Design review of a minibinder against an RlpA-like barrel protein

The starting design was a helical minibinder of 94 residues, which sat with its second helix across strands and loops of the target, an RlpA-like protein double-psi beta-barrel domain-containing protein from Actinomycetota. All structures and outcomes here were predicted by a structural model and, however plausible, were not verified by measurement.

Starting design: SRKEKKLDFIEKMIEAGKLLLKHAKTEEERNAAKFIIEAGLHHREAVEPDKIYVNKQFKNLVKKFDSVAKERGDVDTKKILTQKEIDDMIKLLS

Target: MLAVAVAVFVAHRHRHHLVLPAGAGPWYGALAAAFSPAGRTVCGVKVGIDTVGVGHQQLPCGVRLYVRFGDRTVLTNVIDRGDVPPGRGLNLTPKLAELLGVEGTQRVEWRFTR

On helix 2, binder Phe35 lay among target Tyr28, His56, Gln58, Leu59, Trp110 and Phe112, with a backbone hydrogen bond to Tyr28. Binder Asn31 met target Pro26, binder Glu38 and His42 rested on target Phe112, and binder His42, His43 and Ala46 gathered around target Pro60. Outside that helix, binder Tyr53 and Leu93 touched target Arg81 and Tyr28, respectively. Each mutant was made from the working design, the best so far, and compared with it.

1. Computed for Leu41Lys with His42Leu: tighter binding, making this the working design. Binder Leu42 kept the histidine's contacts with target Pro60, Val63 and Phe112, a nonpolar patch that plausibly suited leucine, while binder Lys41 only grazed target Arg114. Binder Asn31 gained a backbone hydrogen bond to target Tyr28, and binder Asn55 and Phe58 reached target Gln58. Neither mutation was tested alone.

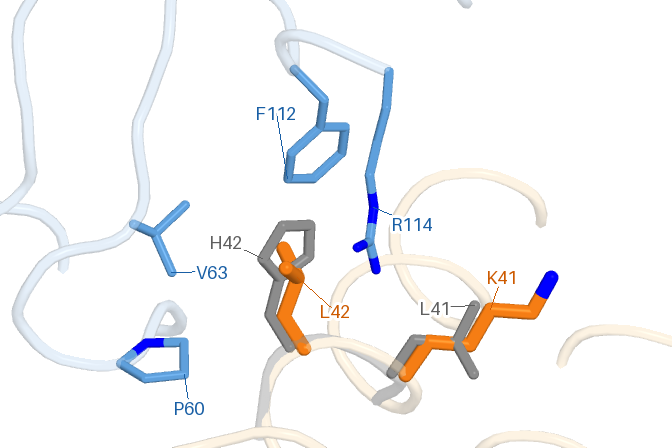
His42Leu and Leu41Lys, with old side chains gray, new ones orange, and target Pro60, Val63, Phe112 and Arg114 blue. Here and below, any dashes link polar atoms that lie close in one sampled model; the text follows the consensus of the predictions, so the two can differ.

2. Glu38Leu was flagged for a large predicted loss of affinity. In the working design, binder Glu38 lay against target Phe112 and formed a salt bridge with target Arg114. The mutant could not be placed reliably on the target, perhaps because leucine had no charge to offer the arginine.

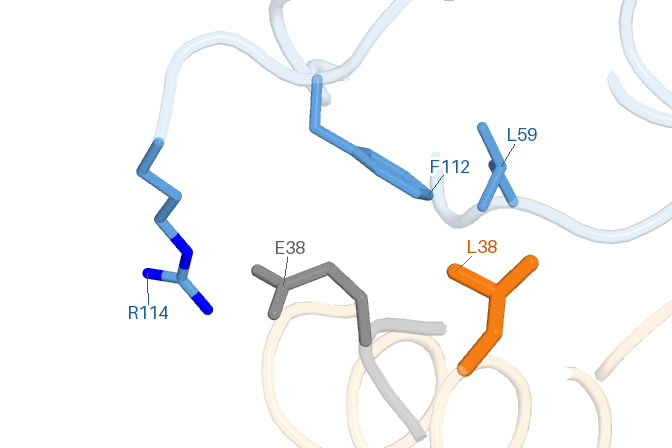
Glu38Leu laid onto the earlier pose, with target Leu59, Phe112 and Arg114.

3. The Glu38Asp mutant was predicted to engage the target far less strongly than the working design did. It kept the charge but still gave no dependable pose. Since aspartate is one carbon shorter, the position seemed to need both charge and reach to pair with target Arg114.

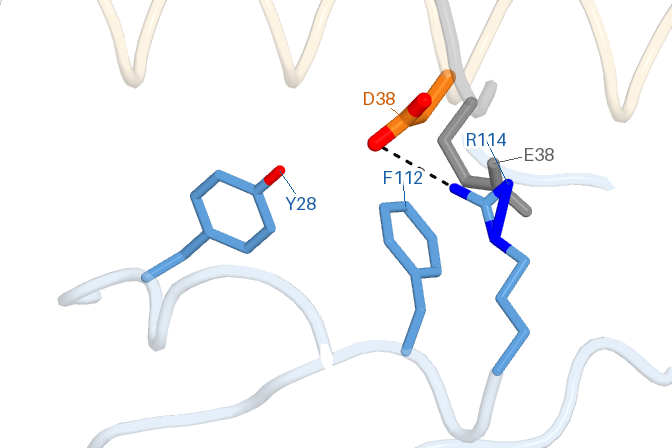
Glu38Asp with target Tyr28, Phe112 and Arg114.

4. On Ala39Asn, the computed call was far worse. Binder Ala39, in helix 2, had only brushed target Leu59 and Phe112, and the mutant's placement was uncertain. A larger, polar amide probably fitted poorly so close to those nonpolar side chains.

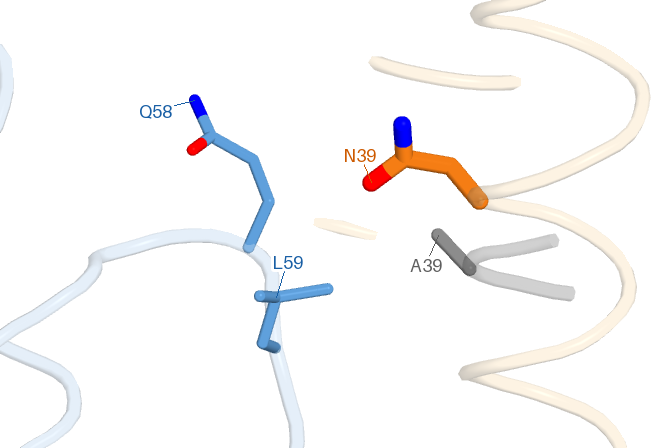
Ala39Asn laid onto the earlier pose, with target Gln58 and Leu59.

5. Given Tyr53Thr, predicted binding dropped. The binder's loop tyrosine had rested against target Arg81, which threonine scarcely reached, and binder Phe58 lost contact with target Gln58. The aromatic ring likely gave the arginine a broader surface to lie on.

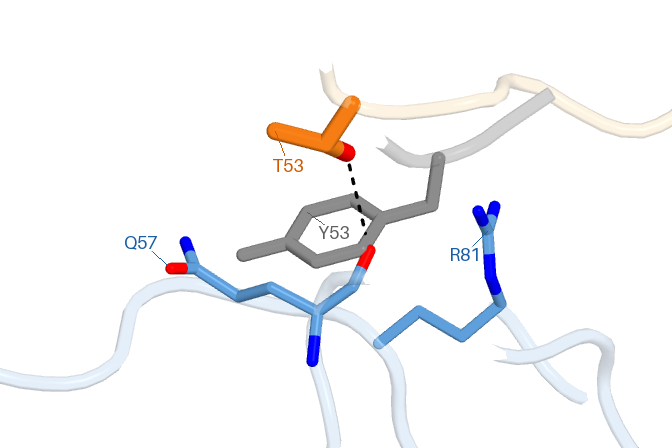
Tyr53Thr with target Gln57 and Arg81, the old binder laid onto the new pose.

6. Computed for Phe35Ile: weaker binding. Isoleucine kept target Tyr28 and Trp110 but gave up target His56, Gln58, Leu59 and Phe112, and the backbone hydrogen bonds from binder positions 31 and 35 to target Tyr28 disappeared. New contacts elsewhere with target Gln57 and Gln58 did not compensate. The shorter, branched side chain apparently could not fill the ring's pocket.

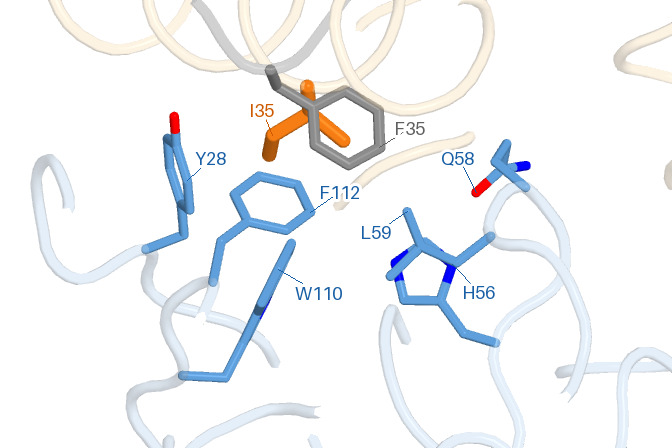
Phe35Ile among target Tyr28, His56, Gln58, Leu59, Trp110 and Phe112.

7. His43Tyr was flagged for a large predicted gain in affinity and was carried forward. Like histidine, tyrosine hydrogen-bonded to the backbone of target Gln58 and lay on target Pro60, so its own contacts did not explain the gain. The pose shifted, however, and binder Gln57 now touched target Arg81 and hydrogen-bonded to the backbone of target Leu59. That may have outweighed the contacts lost by binder Asn31, Leu42 and Tyr53, and the approach of binder Lys56 to the similarly charged target Arg81.

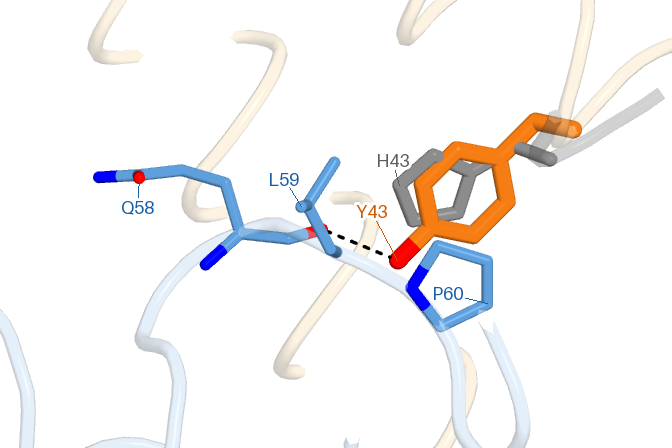
His43Tyr with target Gln58, Leu59 and Pro60.

8. The Ile52Val mutant was modelled as engaging the target about as strongly as the working design did, and was not kept. Neither side chain made a lasting target contact from this binder loop, so trimming one carbon presumably mattered little.

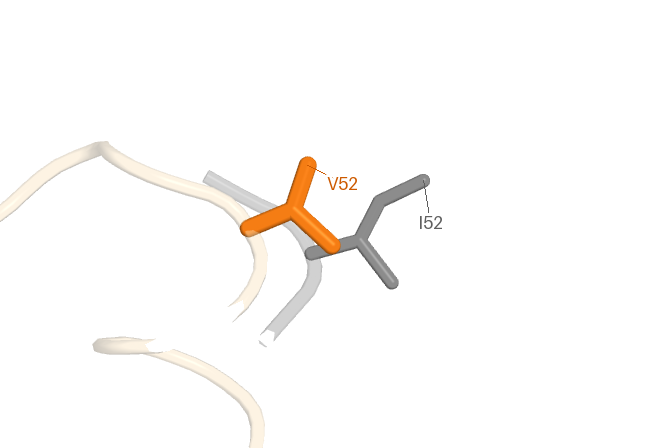
Ile52Val, with no target residue close enough to draw.

9. For Leu61Gln, the predicted call was far worse. Binder Leu61, in helix 3, had leaned on target Gln58, and no trustworthy complex emerged with glutamine. A polar replacement may have disturbed that contact or the packing of the binder's own helices.

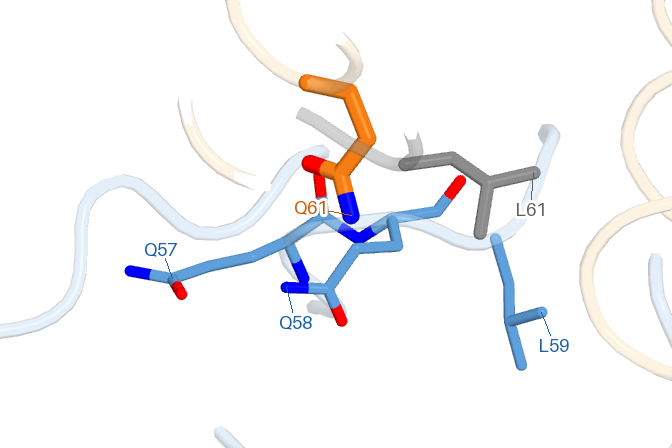
Leu61Gln laid onto the earlier pose, with target Gln57, Gln58 and Leu59.

10. Given Phe35Met, Leu42Asp and Asn60Met together, predicted binding fell sharply, and no reliable pose remained. The binder lost its pocket-filling ring at 35, acquired a charge where Leu42 had met target Val63 and Phe112, and lost the amide at 60 that hydrogen-bonded to the backbone of target Gln57. Any of these could have been responsible.

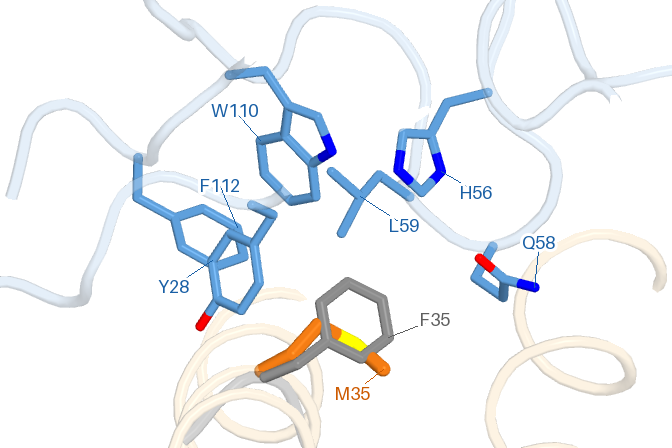
Phe35Met laid onto the earlier pose, with target Tyr28, Leu59, Trp110 and Phe112.

11. Computed for binder mutations Asn31Lys, Val54Asp and Gln57Ser: tighter binding, and all three entered the working design. Binder Lys31 stayed against target Pro26 and Tyr28, added a hydrogen bond to the backbone of target Trp27, and restored the backbone hydrogen bond to Tyr28. In the binder's loop, Asp54 formed a salt bridge with target Arg81, where valine had made no consistent contact. Binder Ser57 touched target Gln58, giving up the glutamine's links to target Leu59 and Arg81. The new polar pairings plausibly helped, though no mutation was isolated.

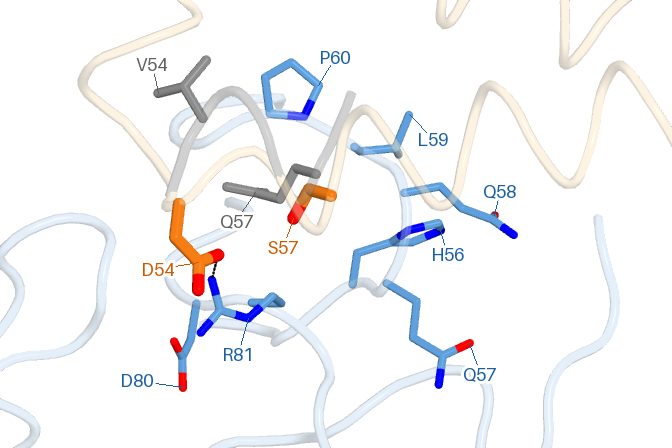
Binder Gln57Ser and Val54Asp with target Gln57, Gln58, Leu59 and Arg81.

12. Glu45Gln, Ile52Leu and Ser57Val were flagged as leaving predicted affinity about the same, and were not kept. Binder position 45 lost its salt bridge with target Arg114, and position 52 its contact with target Cys61, while binder Val57 spread across target Gln58, Leu59 and Arg81. Binder Phe35 and Lys56 also slipped from target His56 and Arg81, respectively. Gains and losses may have cancelled.

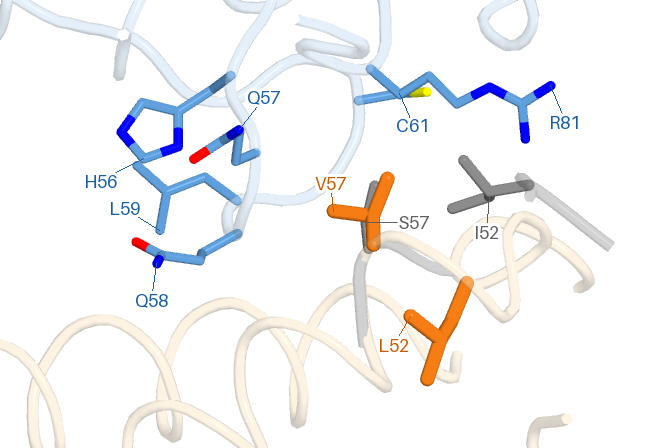
Ser57Val and Ile52Leu with target Gln58, Leu59, Cys61 and Arg81.

13. The Ile52Pro mutant was expected to engage the target far less strongly than the working design did. Binder Ile52 had touched target Cys61, but the previous mutant lost that contact without evident cost. Proline's rigid backbone more likely distorted the loop, although the pose was too uncertain to show it.

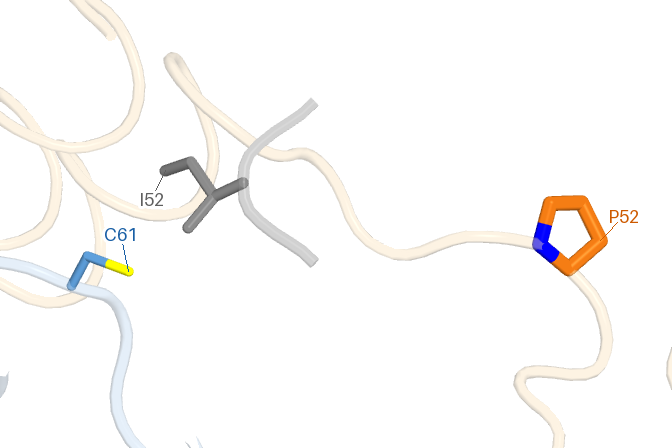
Ile52Pro laid onto the earlier pose, with target Cys61.

14. On Ala39Ser with Ile52Leu, the computed call was no real difference, and the working design stood. Binder Ser39 brushed target Leu59 and Phe112 as alanine had, suggesting that it was small enough to fit where asparagine was not. Binder Leu52 met target Cys61 through a hydrogen bond between backbones, in place of the earlier packing.

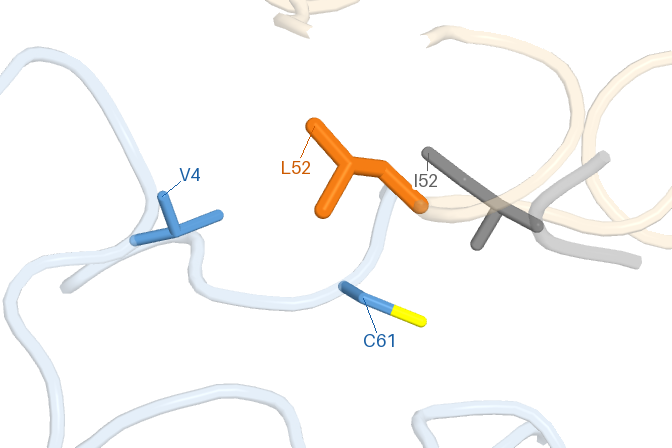
Ile52Leu with target Val4 and Cys61.

15. Given Phe35Val, modelled binding dropped steeply. Of the target's pocket residues, valine reached only Tyr28, and binder positions 31 and 35 both lost their backbone hydrogen bonds to it. As with isoleucine, a small branched side chain seemed unable to stand in for the ring.

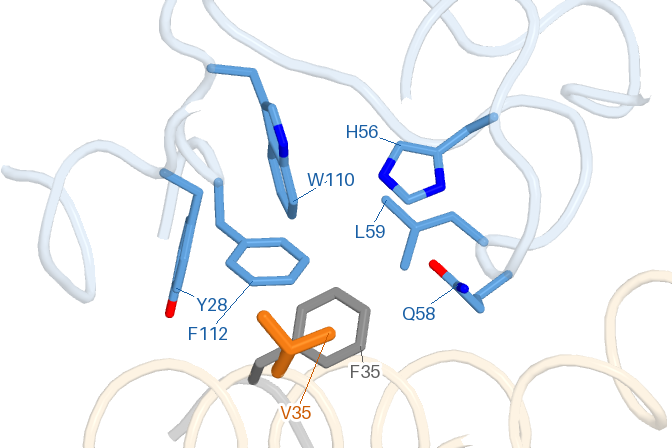
Phe35Val among target Tyr28, His56, Gln58, Leu59, Trp110 and Phe112.

16. Computed for Leu61Arg: much weaker binding, with no credible placement on the target. Binder Leu61 had made only light contact with target Gln58, too little to explain the result. Since glutamine also fared badly, the leucine may have served mainly to hold helix 3 against the binder's core.

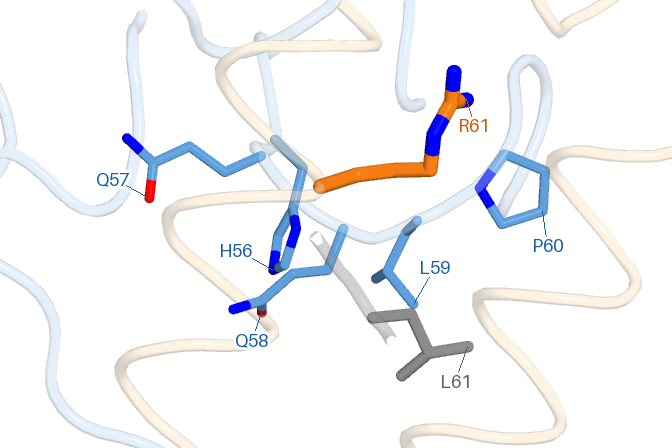
Leu61Arg laid onto the earlier pose, with target Gln57, Gln58, Leu59 and Pro60.

17. Lys34Arg, Ala39Leu and Glu45Ser, all in helix 2, were flagged for a large predicted loss of affinity. Binder Lys34 had rested on target Pro26, and binder Glu45 had paired with target Arg114; the mutant's pose was unresolved. Crowding of target Leu59 and Phe112 by binder Leu39 would fit the asparagine result, but the three effects could not be separated.

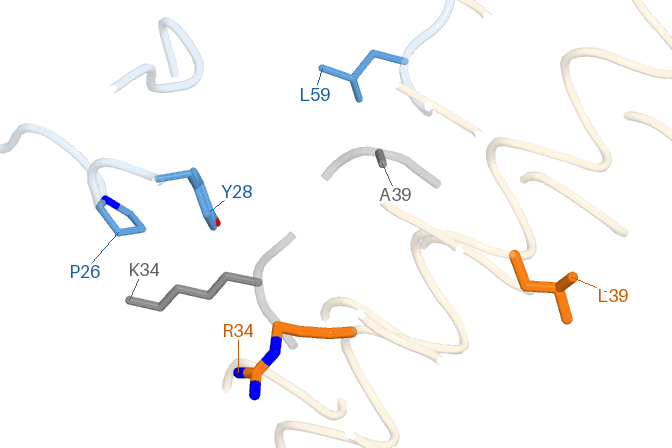
Ala39Leu and Lys34Arg laid onto the earlier pose, with target Pro26, Tyr28 and Leu59.

18. The Ser57Leu mutant was predicted to engage the target about as strongly as the working design did, so serine stayed. Leucine kept the contact with target Gln58 and added target Gln57 and Arg81. Extra nonpolar bulk against these polar side chains apparently brought little, consistent with the earlier valine.

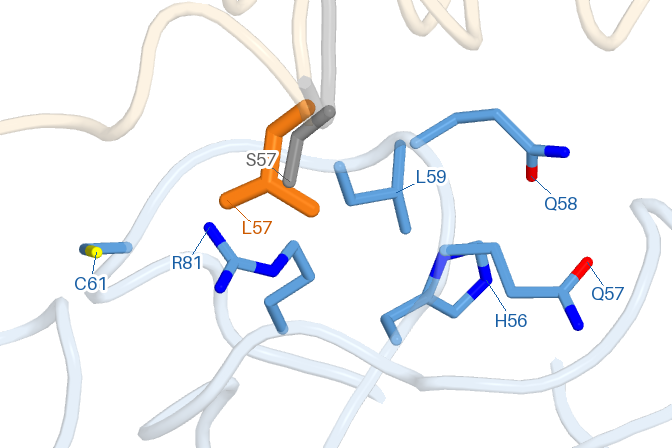
Binder Ser57Leu with target Gln57, Gln58, Leu59 and Arg81.

19. For Tyr43Thr, the predicted call was better, and it became the working design. Threonine only skimmed target Pro60, giving up the tyrosine's packing with target Gln58 and Leu59 and its hydrogen bond to the Gln58 backbone. Binder Ala46 settled onto target Pro60, while binder Leu42 traded Pro60 for target Arg114. These contacts did not readily explain the gain. Tyrosine and threonine each won in a different background, so the position may have influenced how the helix was seated.

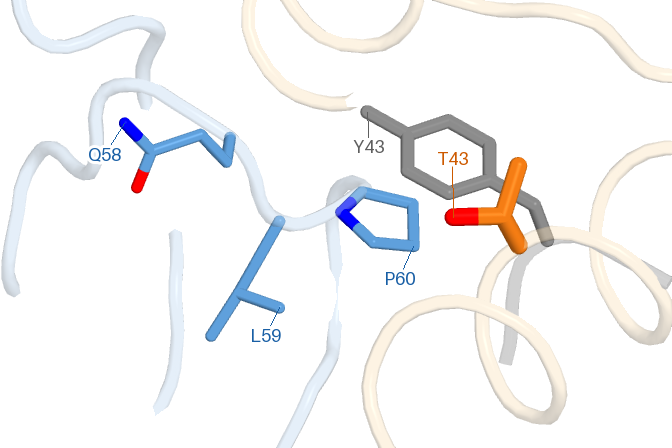
Tyr43Thr with target Gln58, Leu59 and Pro60.

That last mutant was the best design overall, with a confidently modelled interface and far better predicted binding than the start. It carried Asn31Lys, Leu41Lys, His42Leu, His43Thr (by way of tyrosine), Val54Asp and Gln57Ser.

Final design: SRKEKKLDFIEKMIEAGKLLLKHAKTEEERKAAKFIIEAGKLTREAVEPDKIYDNKSFKNLVKKFDSVAKERGDVDTKKILTQKEIDDMIKLLS

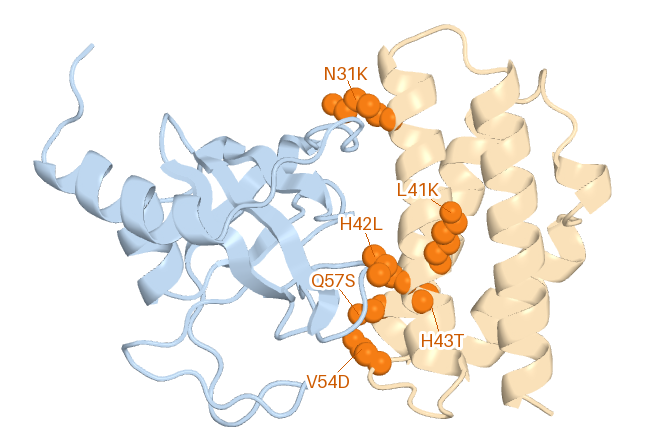
The whole final complex, with the target pale blue, the binder pale orange, and side chains that differ from the start as orange spheres.

The predictions favored an interface carried by the binder's second helix. The clearest preferences were phenylalanine at binder position 35, filling the pocket around target Tyr28, Trp110 and Phe112; glutamate at 38, long enough to reach target Arg114; and a residue as small as alanine or serine at 39. Supported only by combined mutations were binder Leu42 against target Val63 and Phe112, binder Lys31 along target Pro26 to Tyr28, and binder Asp54 opposite target Arg81. The binder also did best with threonine at 43 in the final background, tyrosine at 53 and leucine at 61.

On the binder, the predictions argued against small branched residues at 35, a shorter or uncharged side chain at 38, bulk at 39, proline at 52, and polar or charged residues at 61. Aliphatic swaps at 52 and larger nonpolar residues at 57 were tolerated but brought no predicted gain, even when they added contacts.